The surface of the target that our starting binder covered was a helix near the C terminus, rich in arginine and leucine, together with the proline-bearing loop before it and the tail after it. The target was a y4mF family transcriptional regulator from Nocardia farcinica, possibly just one domain of it, and the binder was a helical miniprotein of 90 residues. Every structure and binding effect here came from computation, with no measurement behind it.

Target sequence: MTEWQHVGELTRQVAAELRVQRAALDWTQQDLAQRVGIPHDALARIEACGSSIDLDLLTRFAAVFALDPPDFLAAAIRNSEQRLRDGNLYLPDGSLDPVQVSVAPPSKEHLAMLRATREERKRQRGE

Starting binder: SNKLGFPITPFTLREMSARVLKKMPPEYRQDFLDFSPALLALAKQMPREIIQEKAEGFVEAMQRFEKGELSANAAIDKEQELIDELMALQ

Predicted structure:
Amino acid sequence: MTEWQHVGELTRQVAAELRVQRAALDWTQQDLAQRVGIPHDALARIEACGSSIDLDLLTRFAAVFALDPPDFLAAAIRNSEQRLRDGNLYLPDGSLDPVQVSVAPPSKEHLAMLRATREERKRQRGE
Amino acid sequence: SNKLGFPITPFTLREMSARVLKKMPPEYRQDFLDFSPALLALAKQMPREIIQEKAEGFVEAMQRFEKGELSANAAIDKEQELIDELMALQ
């Protein structure tokens, strides 16, 4: 449960945006990896939120989609926030949104925190 | 058992969860959404036969919720129960 915990929310937002952008171009994961110049398994790890994305690689992703890096980041953030606001758990390619869905099994500690949070919300509602 | 007439897979659970979330009253949506990733992660790790068996009650509860026959809290309780059951099998 330790590798995926090295990536933060922005990395998860970018990972989701890779799927969004390549789906819009009808590209497979292999197609994107080839155009960016990285091994397919490296891209698979990135999209599964199993590794971070350095700035040089981020720049190459943006370039492949014909975007400047700031515009690519803004799209990743904006699209992720819109999916959350809409309650949409899924990306256009049918995969689960990694910002909203953990890719690793839950811990008992994490589930206990979620239960406590739910009980607090219930109490605030008078339940 | 297959009394629902369709296979229960991580994909069907994902699709059903999305429909339920859209029908969930606003004040309960985060409660349901907080647990959905855990359920889906666990379901991906289980043999198909186990998910078919263990998730039947959850799927029936979600269908009842969609029909207005089950409260939002009861639906979320069923989500938590399935998570607990799958956690015990790990």

The binder's second and fourth helices did the work. Its Asp31, Asp34, Asp77 and Asp84 formed salt bridges with the target's Arg115, Arg118, Arg121 and Arg125, while its Phe35, Ile83 and Met87 covered the target's Leu111 and Leu114. Each variant carried mutations in the binder and was compared with the best design so far, which I will call the reference.

We began with p.Arg14Tyr + p.Glu27His, which was predicted to leave binding essentially unchanged. The pose moved, but the binder's residue 14 found no lasting partner as either arginine or tyrosine. His27 kept the backbone hydrogen bond and packing that glutamate had made with the target's Arg125. We stayed with the starting design.

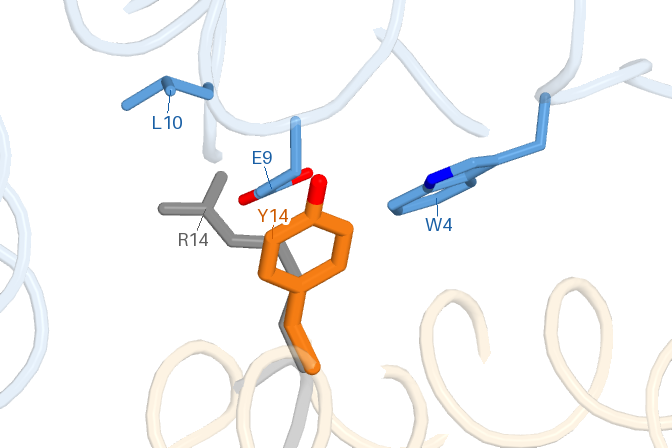
The p.Arg14Tyr site with target Trp4, Glu9 and Leu10, the old binder overlaid on the new pose; old side chains are gray, new ones orange and target residues blue. Dashes in these pictures mark polar contacts in a single prediction; the text goes by what most predictions agree on, which may be fewer bonds.

The variant p.Tyr28Phe + p.Leu33Glu + p.Asp34Leu + p.Asp84Met was predicted to impair binding. It could not be placed reliably on the target, so only the old contacts could guide us. The mutations removed the hydroxyl of Tyr28, which had hydrogen-bonded to the target's Glu127, and the carboxylates paired with its Arg121 and Arg115. Those losses plausibly mattered.

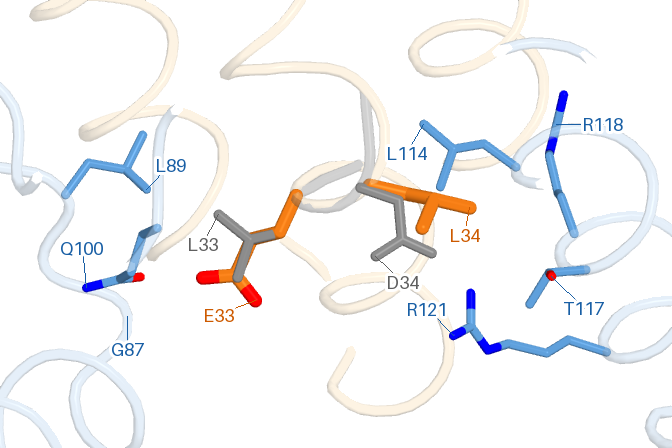
The mutations p.Asp34Leu + p.Leu33Glu, overlaid on the reference pose, with target Leu89, Leu114, Arg118 and Arg121.

For p.Arg14Lys + p.Ala38Asp + p.Asn73Ile + p.Asp77Glu, the prediction was a destabilized complex. Again the pose was uncertain. A charge had replaced the methyl group lying against the target's Pro106, and isoleucine could not reproduce the side-chain hydrogen bonds of Asn73 to the target's Arg118 and Glu127. Either might have been costly.

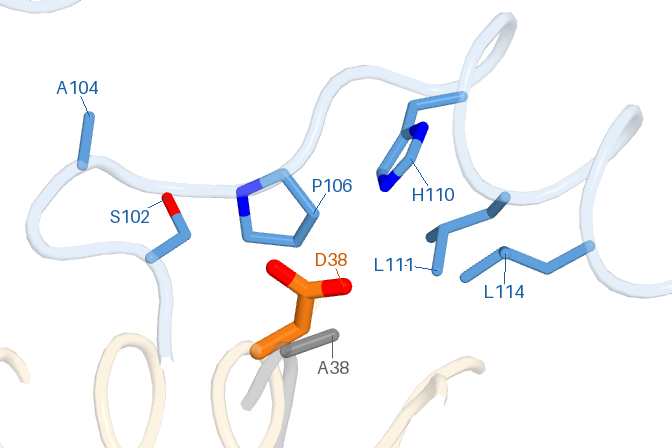
The mutation p.Ala38Asp, overlaid on the reference pose, with target Ala104, Pro106, Leu111 and Leu114.

Next, p.Ser36Val + p.Asp77Trp was predicted to impair binding, and no dependable pose emerged. The binder's Ser36 had had no regular partner, whereas Asp77 had formed a salt bridge with the target's Arg118, which a bulky, neutral indole could not replace. The start remained the reference.

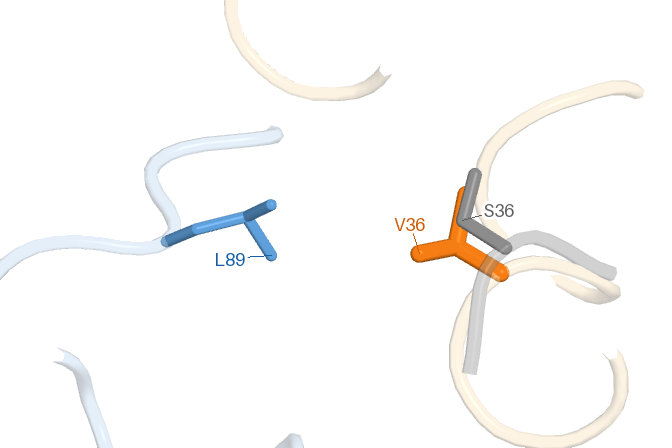
The p.Ser36Val site beside target Leu89.

The pair p.Arg14Tyr + p.Leu33Val was predicted to improve binding. The binder shifted, and two previously idle positions engaged a target loop. Tyr14 lay against Leu96 and hydrogen-bonded to its backbone, while Val33 met Leu89 and Tyr90. The binder's Phe11, Leu21 and Pro37 also gained partners, although its Gln80 lost a hydrogen bond to the target's Arg118. Since Tyr14 had brought no gain alongside His27, its value apparently depended on context. This variant became the reference.

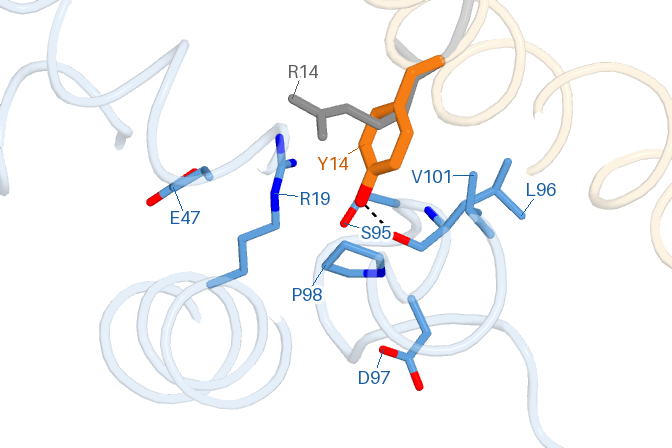
The p.Arg14Tyr site, with the old binder overlaid on the new pose, among target Arg19, Glu47, Leu96 and Pro98.

With p.Phe11Tyr + p.Glu27Lys + p.Lys44Tyr + p.Arg48Lys, predicted binding hardly moved. Tyr11 reached beyond the target's Trp4 to Ala44, Arg45 and Ala48, and the binder's Tyr44 added a hydrogen bond to the backbone of that Ala48. Lys27 held the target's Arg125 as before, despite the reversed charge, and Lys48 stayed unengaged. The extra contacts brought no net benefit, so we kept the reference.

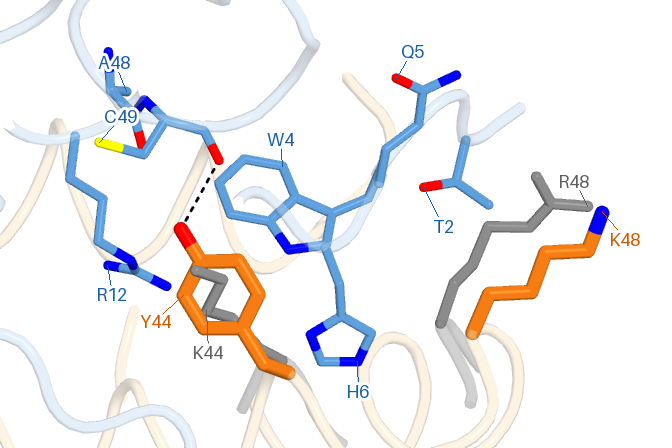
The mutations p.Lys44Tyr + p.Arg48Lys near target Thr2, Trp4, Gln5 and Ala48.

The combination p.Ser17Gln + p.Val33Ala + p.Lys44Leu + p.Arg48Thr was predicted to stabilize the complex greatly. Ala33 gave up the target's Leu89 but made a backbone hydrogen bond to Tyr90, perhaps because a smaller side chain allowed a closer approach. Leu44 touched the target's Thr2 as well as Trp4, giving the indole a nonpolar neighbor in place of a charged one. Gln17 and Thr48 made no persistent contacts. The credit could not be divided, and all four were carried forward.

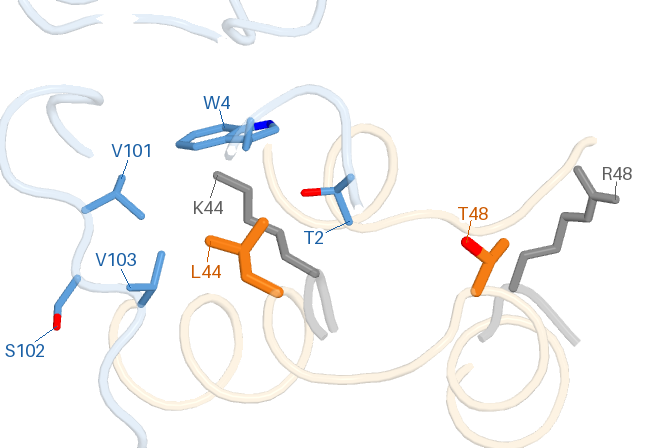
The mutations p.Lys44Leu + p.Arg48Thr with target Thr2, Trp4, Val101 and Val103.

Then p.Ser36Val + p.Asp77Glu was predicted to impair binding severely. Glu77 preserved the salt bridge to the target's Arg118, and Val36 lost only a glancing contact with Tyr90. Yet the pose moved, and the binder's Tyr14 left the target's Trp4 and Ala48, touching Val101 instead. A longer acid or a branched residue within a helix may have disturbed the fit.

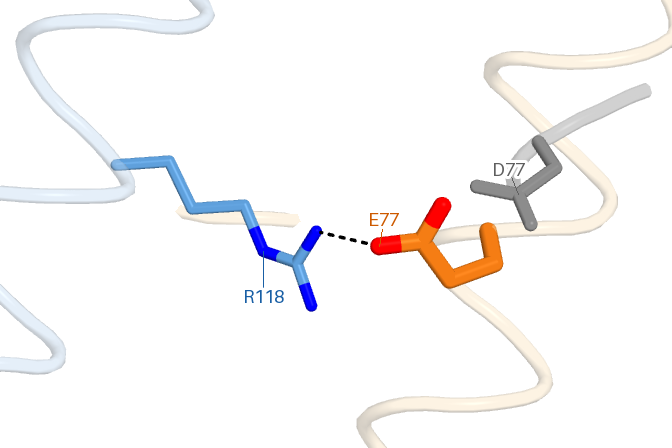
The mutation p.Asp77Glu with target Arg118.

The prediction for p.Leu21Ala + p.Pro37Leu was improved binding. Ala21 kept the target's Tyr90 and exchanged Gly94 for Leu96, while Leu37 reached Leu89 and Gln100 where proline had touched Leu96. The backbone hydrogen bond to Tyr90 passed from the binder's Ala33 to its Arg29. Leucine also suits a helix better than proline does, which may have helped. We adopted this as the reference.

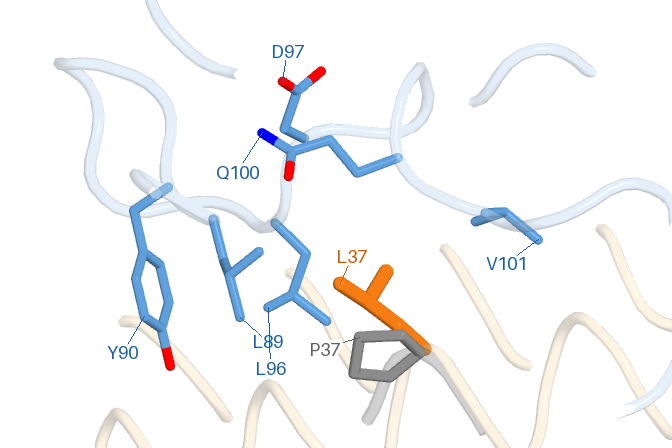
The mutation p.Pro37Leu among target Leu89, Tyr90, Leu96 and Gln100.

Introducing p.Ala18Leu + p.Lys22Gln was predicted to destabilize the complex markedly. Gln22 removed a positive charge near the target's Arg19 and hydrogen-bonded to the backbone of Asp93, but lost the lysine's packing along Asp93, Gly94 and Ser95. Leu18 added the target's Leu96 to its contact with Ser95, while the binder's Ala21 lost Leu96 and its Tyr14 lost Trp4. Crowding against the loop was one possible explanation.

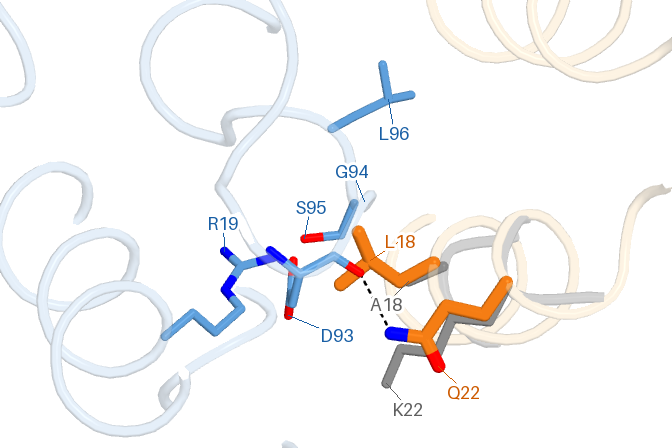
The mutations p.Lys22Gln + p.Ala18Leu with target Arg19, Asp93, Gly94, Ser95 and Leu96.

The variant p.Gln45His + p.Ala88Glu was predicted to be roughly neutral for binding. Like glutamine, His45 hydrogen-bonded to the backbone of the target's Val103 and rested on Pro105. It added Ala104, but the binder's Ala38 lost the target's Pro106, and position 88 stayed out of the interface. Neither mutation was retained.

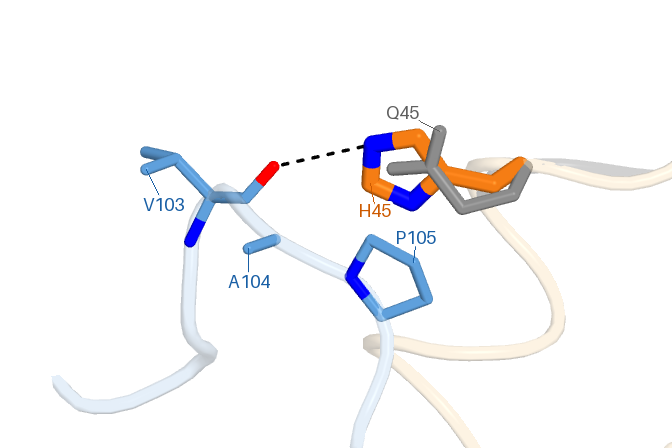
The mutation p.Gln45His beside target Val103, Ala104 and Pro105.

For p.Phe11Asp + p.Arg29Lys, the complex was predicted to be stabilized. Asp11 touched only the target's Gly50, where phenylalanine had covered Arg45 and Ala48. Lys29 kept the same backbone hydrogen bond and packing with the target's Tyr90, and the binder's Leu37 lost Gln100. These contacts did not explain the gain, but the variant became our reference.

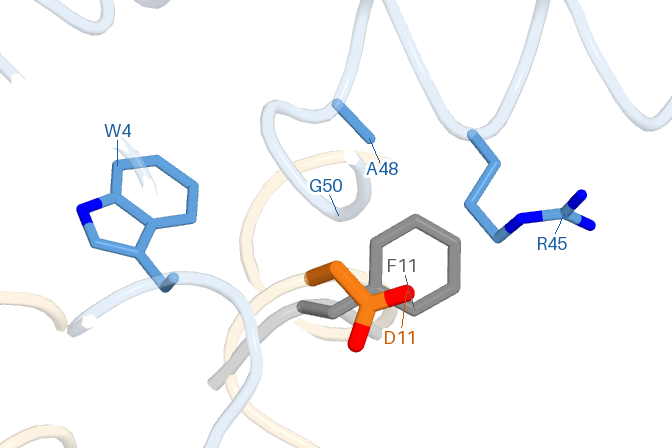
The mutation p.Phe11Asp with target Trp4, Arg45, Ala48 and Gly50.

The pair p.Ala18Leu + p.Gln30Phe was predicted to impair binding sharply. With no trustworthy pose, we knew only that Ala18 had rested on the target's Ser95 and Gln30 on its Arg121. Both variants containing Leu18 had now fared badly, suggesting limited room there, although that mutation was never tested alone.

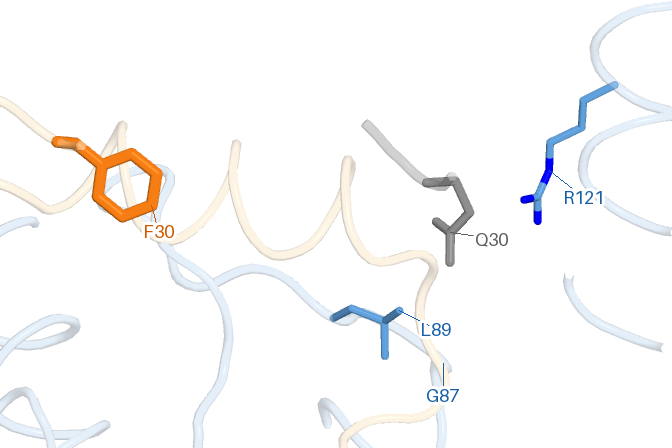
The mutation p.Gln30Phe, overlaid on the reference pose, with target Gly87, Leu89 and Arg121.

Next came p.Asp31Ser + p.Asp84Phe, which was predicted to destabilize the complex. Ser31 lost the aspartate's contacts with the target's Arg118 and Arg121. Phe84 spread over Leu114, Arg115 and Arg118 but surrendered the salt bridge to Arg115, and the binder's Glu27 and Tyr28 let go of the target's Arg125. New packing apparently could not pay for the lost charge pairs.

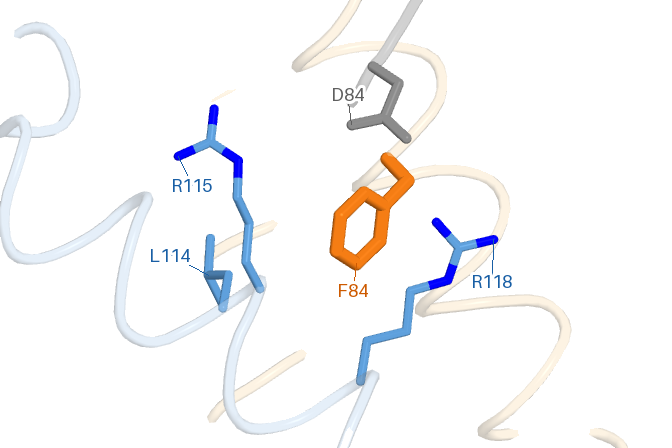
The mutation p.Asp84Phe against target Leu114, Arg115 and Arg118.

With p.Tyr14Phe + p.Asp31Glu + p.Asn73Asp + p.Gln80Lys, binding was predicted to be strongly impaired. Phe14 kept its packing but lacked the hydroxyl to bond with the backbone of the target's Leu96. Glu31 and Asp73 each formed salt bridges with the target's Arg118 and Arg125, yet both bridges to Arg121 disappeared. Asp73 also sat near the target's Glu127, and Lys80 near Arg118, so repulsion probably replaced former hydrogen bonds.

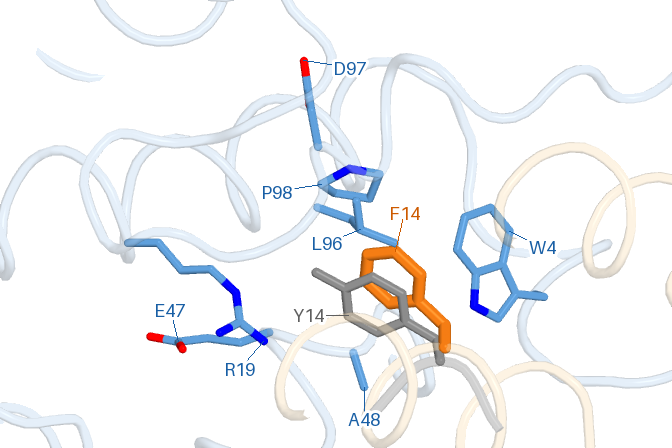
The mutation p.Tyr14Phe among target Trp4, Ala48, Leu96 and Pro98.

The set p.Asp11Glu + p.Glu15Phe + p.Leu44Tyr + p.Gln90Ser was predicted to impair binding. Phe15 traded a salt bridge with the target's Arg19 for packing on Ala44 and Ala48. Glu11 moved from the target's Gly50 to Arg45, Tyr44 added Val101 to Trp4, and Ser90 lost a faint contact with Pro105. The missing salt bridge was a plausible, unproven cause.

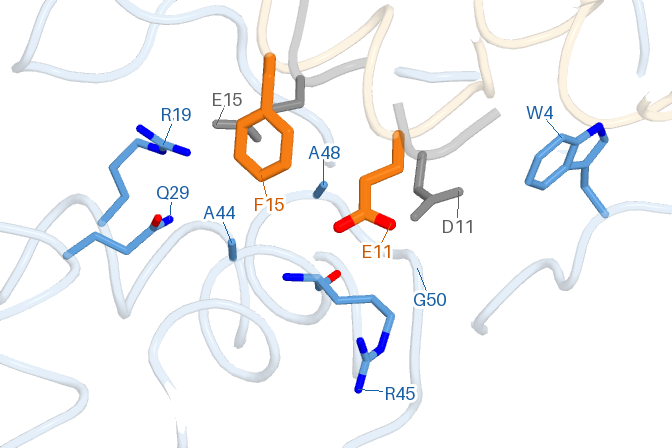
The mutations p.Asp11Glu + p.Glu15Phe with target Arg19, Ala44, Arg45, Ala48 and Gly50.

A large destabilization of the complex was predicted for p.Tyr14Arg + p.Asp77Asn. Arg14 hydrogen-bonded to the backbones of the target's Glu47 and Leu96, but lost the ring's packing on Ala48 and Leu96 and brought positive charge near Arg19. Asn77 reduced the salt bridge with the target's Arg118 to a hydrogen bond. Both mutations seemed to worsen the charge match.

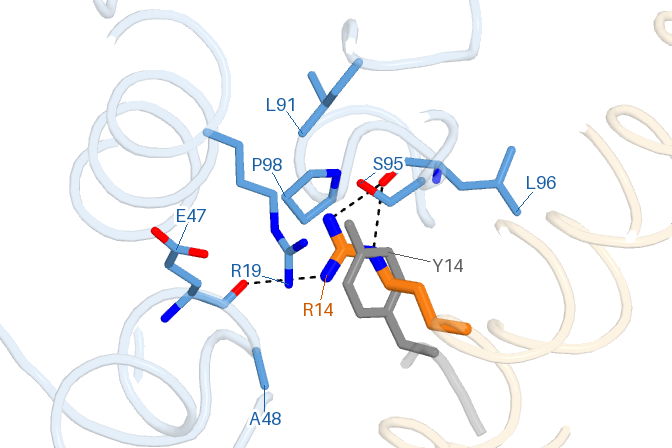
The mutation p.Tyr14Arg among target Arg19, Glu47, Ala48, Leu96 and Pro98.

The best design overall was therefore the reference established by p.Phe11Asp + p.Arg29Lys, which also carried Tyr14, Gln17, Ala21, Ala33, Leu37, Leu44 and Thr48. It was predicted to bind far better than the start, with a confidently modelled interface.

Final binder: SNKLGFPITPDTLYEMQARVAKKMPPEYKQDFADFSLALLALALQMPTEIIQEKAEGFVEAMQRFEKGELSANAAIDKEQELIDELMALQ

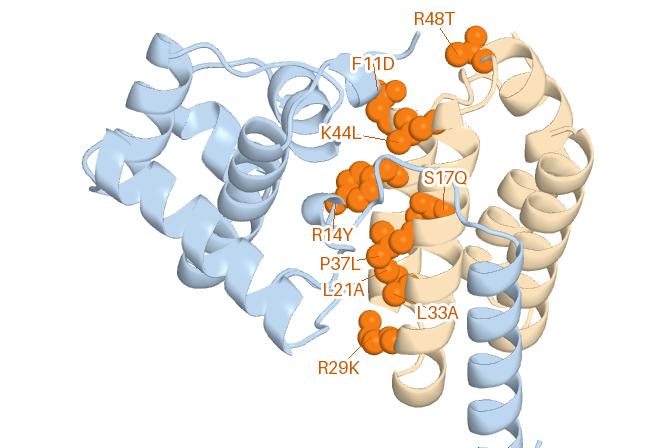
The whole final complex, with the target in pale blue, the binder in pale orange and side chains differing from the start as orange spheres.

So what did this target want? Along its arginine-rich helix, the predictions favored the original arrangement: aspartates at binder positions 31, 34, 77 and 84, neutral hydrogen-bonding residues at 28, 73 and 80, and nonpolar Phe35, Ile83 and Met87 over the target's leucines. Every variant that altered one of those aspartates was predicted to bind less well, even when it kept the charge.

They also favored a second patch, around the target's Trp4 and its loop from Leu89 to Pro98. Here the preferred binder offered Tyr14 for both packing and a backbone hydrogen bond, small alanines at 18, 21 and 33, leucines at 37 and 44, and Glu15 opposite the target's Arg19. Positions 27 and 45 appeared tolerant. The predictions argued against bulk at 18, new positive charges beside the target's arginines, and trading salt bridges for aromatic packing. Because mutations always came in groups, each of these preferences remained an inference.